The target is a bacterial DUF4258 domain-containing protein.

Target sequence: MHNGNTQGNGNEPHQPEPITEYRLTLHAARQMAERRIREGDVTQVLAQPEQIELVLPTRWVYQSRFALGEPPKTYLIRVFVDIDEKPPAVVTVIRTSNIKKYWRDV

Starting minibinder: QLSARARFLFRMWQEIVAVFGVPDEDDEVDEVLALIAPAEDVEPPPPAPRPSPERRRRARRLARPLLRQLRRLARRRLQ

Backbone model:
Amino acid sequence: MHNGNTQGNGNEPHQPEPITEYRLTLHAARQMAERRIREGDVTQVLAQPEQIELVLPTRWVYQSRFALGEPPKTYLIRVFVDIDEKPPAVVTVIRTSNIKKYWRDV
Amino acid sequence: QLSARARFLFRMWQEIVAVFGVPDEDDEVDEVLALIAPAEDVEPPPPAPRPSPERRRRARRLARPLLRQLRRLARRRLQ
Repeated sequence: MHNGNTQGNGNEPHQPEPITEYRLTLHAARQMAERRIREGDVTQVLAQPEQIELVLPTRWVYQSRFALGEPPKTYLIRVFVDIDEKPPAVVTVIRTSNIKKYWRDV
Repeated sequence: QLSARARFLFRMWQEIVAVFGVPDEDDEVDEVLALIAPAEDVEPPPPAPRPSPERRRRARRLARPLLRQLRRLARRRLQ
């Protein structure tokens, strides 16, 4: 994707916008099925991410915390998306209980 | 754009999964797979619910070196 790579936000990191239209790659869909990750949660993370982080030049992580199970336990869902694809391509999704490893305190 | 090495490692991982199923969750492995997974759809190898002894031995021989390599790349940031 060629978006100028610079958003022109002055001294802030250049963050992409929330994503409402996307595609899942075969790998992402298989990982979601194997790990029992709901597409509705992926859609929510992309549309209303709590945090966004750059991991490769055009690959970003959109992530949010979720309470799952009975009793509820907090997990982090990390959605890896290539924003240079049209539509943006979700390449994989990870759910982890290791929130401290990935969550940025701001 | 993914490197040729990243594509090769991803195909090796697909073979391991086809033979043994998706491994237990491992943050380091999952992180590297997230970096090497392609945006284009790559047709995986045929599933192998009953792989031949030869395919199973080959895949087993690949699995340990692959996981070691993936963990090393996670520490170095993947190319």

All structures and binding changes here are computed predictions, not experimental observations.

The first variant is E25D+P38A. Binder Glu25 rests against target Arg35, while binder Pro38 only grazes the target's Thr25, Arg59 and Val91. Binding is expected to drop sharply relative to the running best, which is still the starting design. The variant has no reliable placement on the target. A shorter acid may reach Arg35 poorly, or losing proline may loosen the loop, but the two effects can't be separated.

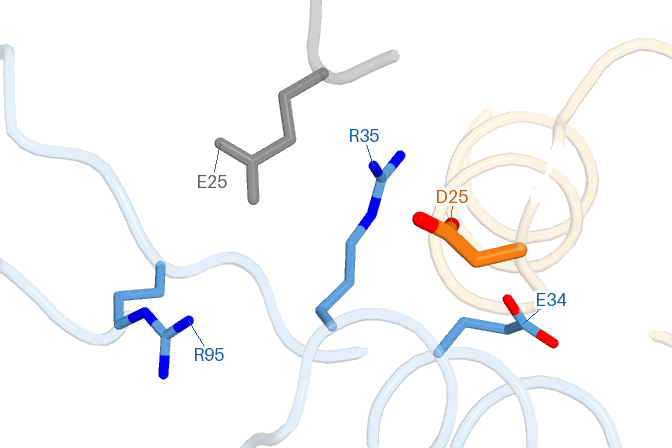
E25D, laid onto the earlier design's pose near target Glu34, Arg35 and Arg95, with the old side chain gray, the new one orange and the target's residues blue. The close-ups each come from a single predicted structure, whose polar contacts are dashed; a bond that most other predictions lack is treated as absent in the text.

Next is A34L. Binder Ala34, in helix 2, sits against target Phe80 and hydrogen bonds through its backbone to target Arg59. Predicted binding is far down against the running best, and no convincing complex emerges. There is probably room for a methyl group here but not for leucine, which would push the helix away.

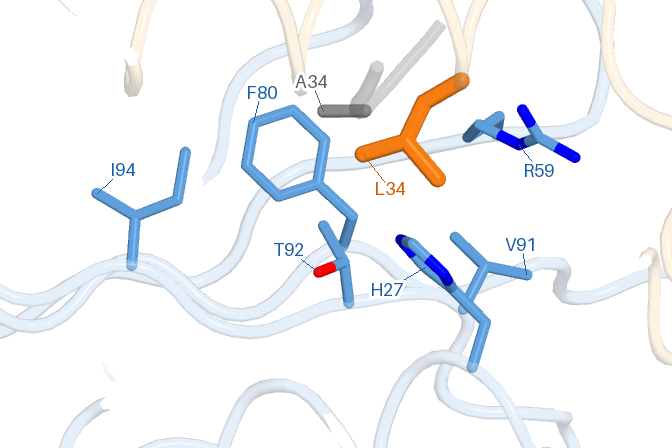
A34L among target His27, Arg59, Phe80, Val91, Thr92 and Ile94.

E31Q removes the charge from binder Glu31, which lightly brushes target Ile94 and Tyr102. Modelled binding is essentially unaffected. Gln31 settles against both residues and hydrogen bonds to target Arg78. Elsewhere, binder Asp27 gains a hydrogen bond to Tyr102, while binder Pro23 loses its backbone bond to target Arg35. The gains and the loss may cancel.

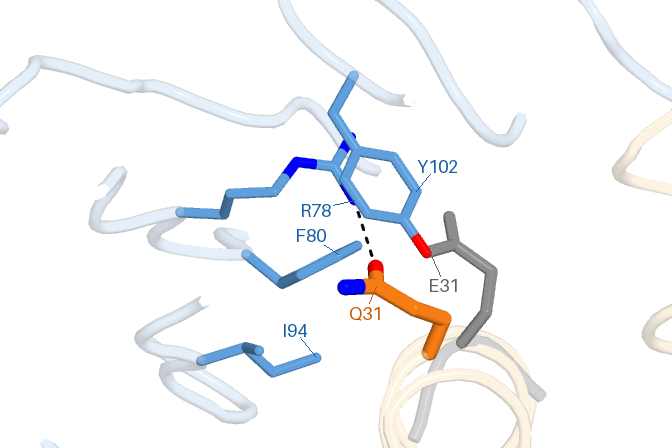
E31Q with target Arg78, Phe80, Ile94 and Tyr102.

V22F enlarges binder Val22, a loop residue lying against target Glu34. With it in place, the target is predicted to be engaged about as well as by the running best. Phe22 spreads across the target's Arg30, Gln31 and Glu34, and binder Glu31 now leans on target Tyr102. Covering such polar side chains with an aromatic ring probably earns little.

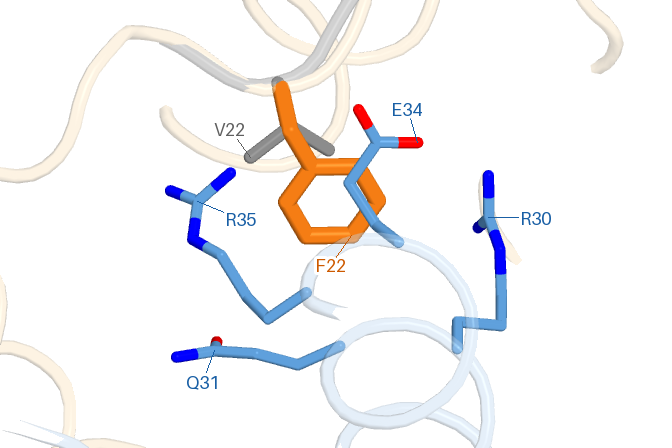
V22F beside target Arg30, Gln31, Glu34 and Arg35.

P38D puts an acid in place of binder Pro38, with its faint contacts to target Thr25, Arg59 and Val91. Binding is expected to decrease relative to the running best. Asp38 only skims Thr25 and forms no salt bridge with Arg59. New packing of binder Val22 on target Arg30 and binder Glu31 on target Tyr102 doesn't compensate. Proline's rigidity may help position the neighbouring backbone, which bonds to the target on either side.

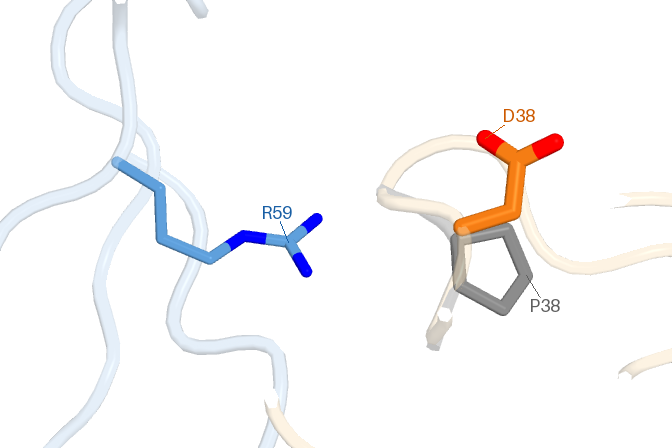
P38D near target Arg59.

In V22D+A39S, the binder gives up Val22, which touches target Glu34, and Ala39, which lies against target Glu85 and makes a backbone hydrogen bond to target Arg23. Computed binding is down against the running best. Ser39 keeps those contacts, hydrogen bonds to Glu85 and touches target Asp82, but Asp22 leaves Glu34 and hardly reaches target Arg35. Among other shifts, binder Glu31 pairs with target Lys101 and binder Leu35 comes off target Val55. Repulsion between Asp22 and Glu34 is plausible, though this variant can't assign blame.

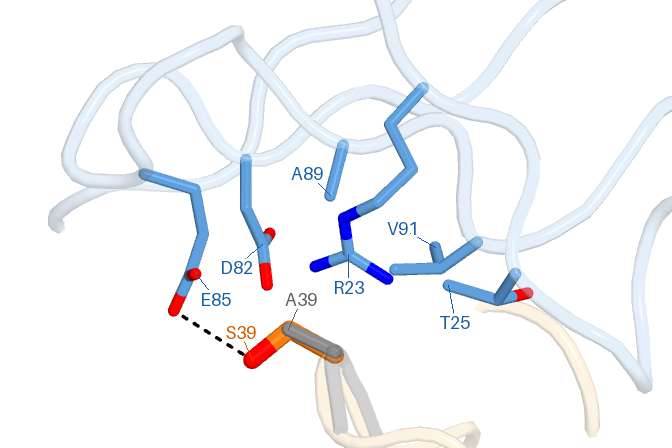
A39S with target Arg23, Thr25, Asp82, Glu85, Ala89 and Val91.

E31K+A39Y reverses the charge of binder Glu31, at the edge of target Ile94 and Tyr102, and enlarges binder Ala39, next to target Arg23 and Glu85. Predicted binding is greatly diminished, and the binder finds no dependable docking position. Lysine could be repelled by nearby positive charges, tyrosine could be too bulky, or both.

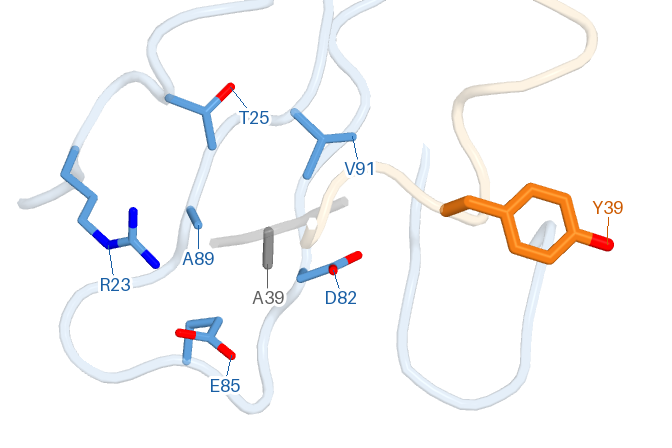
A39Y, laid onto the earlier design's pose among target Arg23, Thr25, Asp82, Glu85, Ala89 and Val91.

E31W swaps the same glutamate, still only brushing target Ile94 and Tyr102, for a large aromatic. The target is modelled as engaged about equally well by this variant and the running best. Trp31 reaches target Val55 and Phe80, while binder Leu35 loses Val55. One hydrophobic contact seems to be traded for another.

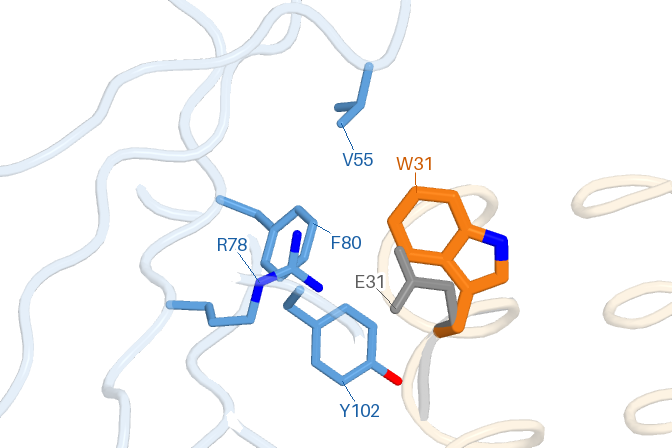
E31W with target Val55, Arg78, Phe80 and Tyr102.

Next comes D30N+P65L. Binder Asp30 forms a salt bridge with target Arg35 and sits against target Ile94, whereas binder Pro65, in helix 3, has no lasting target contact. Binding is expected to increase, and this becomes the running best. Asn30 keeps Ile94 but gives up the salt bridge, and Leu65 stays off the interface. A neutral amide may be easier to bury beside isoleucine, or removing proline may steady helix 3. Neither replacement is tested alone, so both carry forward without individual credit.

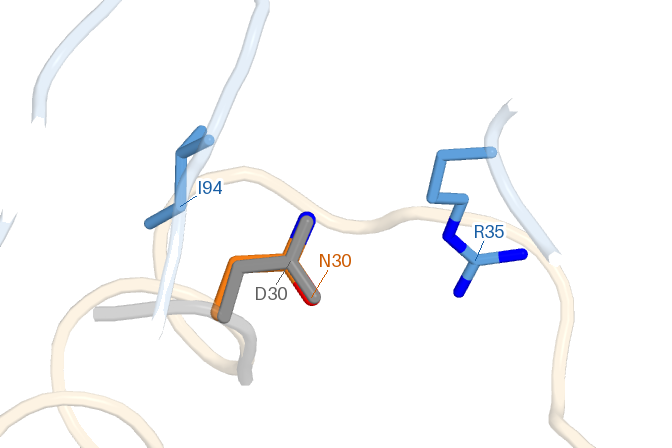
D30N beside target Arg35 and Ile94.

A4P changes binder Ala4, near the start of helix 1, which makes no steady contact with the target. Predicted binding is up against the running best, so Pro4 is kept too. It has no steady contact either, so the interface doesn't explain the gain. Proline often suits the first turn of a helix and might help fix the binder's shape.

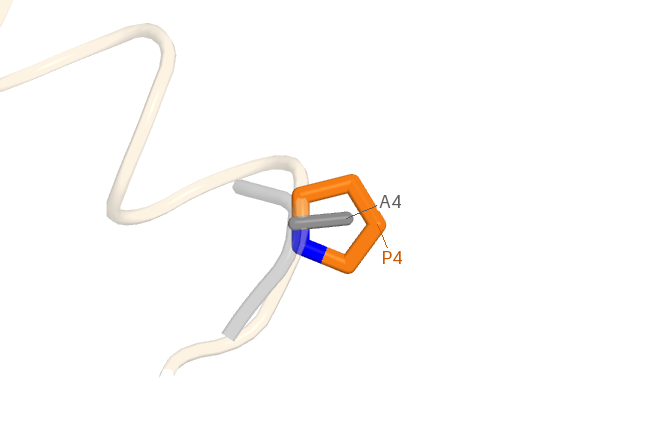
A4P, with no target residue close enough to be drawn.

A39S is now examined by itself, replacing the binder alanine that contacts target Arg23 and Glu85. Modelled binding is about unchanged. Ser39 again keeps those contacts, touches target Asp82 and hydrogen bonds to Glu85, a bond that may merely replace one to water. This points to V22D as the likelier culprit in the earlier pair, although the background has since changed.

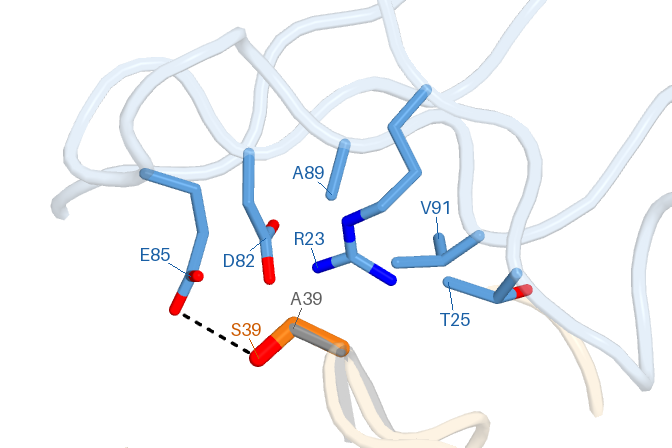
A39S among target Arg23, Thr25, Asp82, Glu85, Ala89 and Val91.

L35V shortens binder Leu35, which rests on target Leu56 and hydrogen bonds through its backbone to target Arg59. The target is predicted to be held about as well as by the running best. Val35 loses Leu56 but keeps the bond, suggesting that the backbone matters more here than side-chain reach.

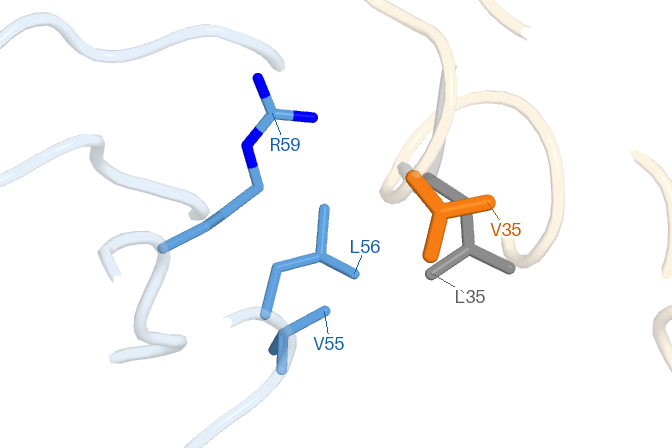
L35V near target Val55, Leu56 and Arg59.

E31K is also tried alone. In the current running best, binder Glu31 forms a salt bridge with target Lys101 and both touches and hydrogen bonds to target Tyr102. Binding is expected to fall steeply. Lys31 holds no lasting target contact, and binder Asp27 picks up Lys101 and a hydrogen bond to Tyr102 while losing its bond to target Thr96. Since glutamine and tryptophan are tolerated on the earlier background, positive charge near Lys101 probably matters more than the missing acid. This replacement could also account for the E31K+A39Y result, leaving tyrosine's effect unknown.

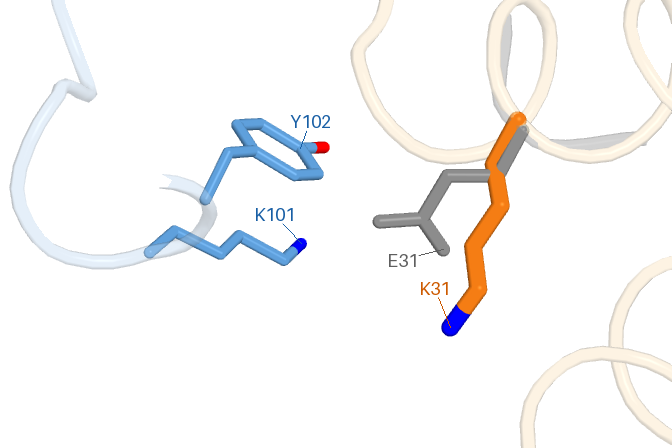
E31K with target Lys101 and Tyr102.

M12Q+P44L replaces binder Met12, which has no steady target contact, and binder Pro44, which lies against target Arg30. Computed binding is down against the running best. Gln12 stays off the interface, while Leu44 covers target Leu26, His27 and Arg30. Binder helix 2 gains contacts with target Arg35, Val55 and Thr92, but binder Pro23 and Glu25 let go of Arg35. The contacts don't clearly explain the decline; either replacement might disturb the binder's own structure.

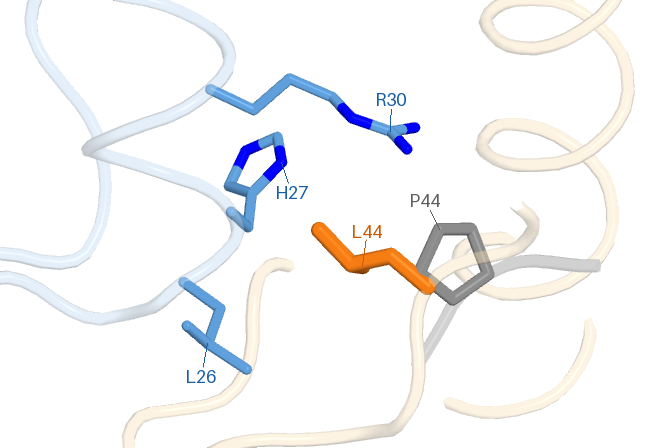
P44L beside target Leu26, His27 and Arg30.

E25L makes a hydrophobic residue of binder Glu25, which rests on target Arg35. Predicted binding is largely unaffected. Leu25 makes no steady contact, and the binder also loses the links from Pro23 to target Arg35 and from Pro44 to target Arg30. However, binder Trp13 meets target His27 and binder Glu28 forms a salt bridge with target Lys101, perhaps making up the difference.

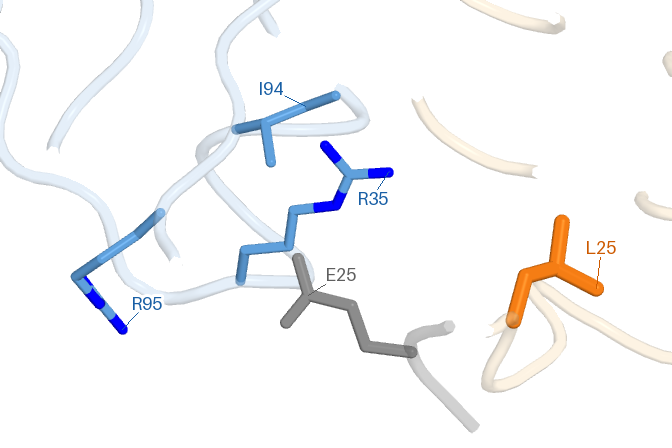
E25L near target Arg35, Ile94 and Arg95.

E43P replaces binder Glu43, a loop residue salt-bridged to target Arg30. The target is expected to be engaged about as well as by the running best. Pro43 loses the bridge and only grazes target Leu26. The ion pair may be worth little, or a stiffer loop may offset its loss.

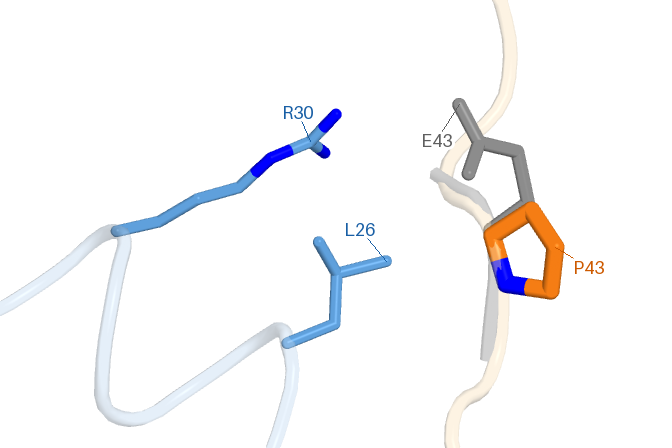
E43P with target Leu26 and Arg30.

The best design overall carries A4P+D30N+P65L. Its predicted binding is far better than the starting design's, and its interface is modelled with confidence.

Final sequence: QLSPRARFLFRMWQEIVAVFGVPDEDDEVNEVLALIAPAEDVEPPPPAPRPSPERRRRARRLARLLLRQLRRLARRRLQ

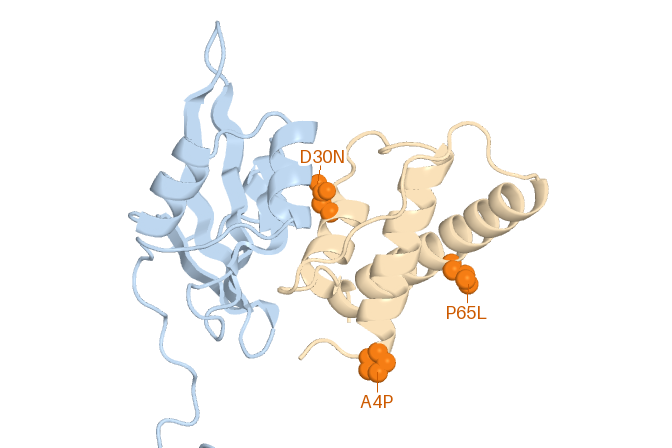
The final complex, with the target pale blue, the binder pale orange and the side chains that differ from the start as orange spheres.

The predictions favor a binder whose helix 2 and following loop lie close against the target's strands. Backbone hydrogen bonds run from binder Ala34, Leu35 and Ala37 to target Arg59, from binder Ala39 to target Arg23, and from binder Asp41 to the backbone of target Leu26. Along this stretch, binder position 34 does best with small alanine against target Phe80, 35 accepts leucine or valine, 38 prefers proline to aspartate, and 39 takes alanine or serine.

At the start of helix 2, binder Asp27 bonds to target Thr96 and Asn98, and binder Glu31 pairs with target Lys101 and Tyr102. Position 31 can be acidic or neutral, even bulky. Asparagine at binder position 30, against target Ile94, is favored at least in company with Leu65, and Pro4 helps from outside the interface. Binder Glu25 and Glu43 appear replaceable, and position 22 accepts valine or phenylalanine.

The predictions argue most strongly against bulk at binder position 34 and positive charge at 31, and more tentatively against an acid at 22. Extra contacts alone are a poor guide, since several variants add them with no predicted gain.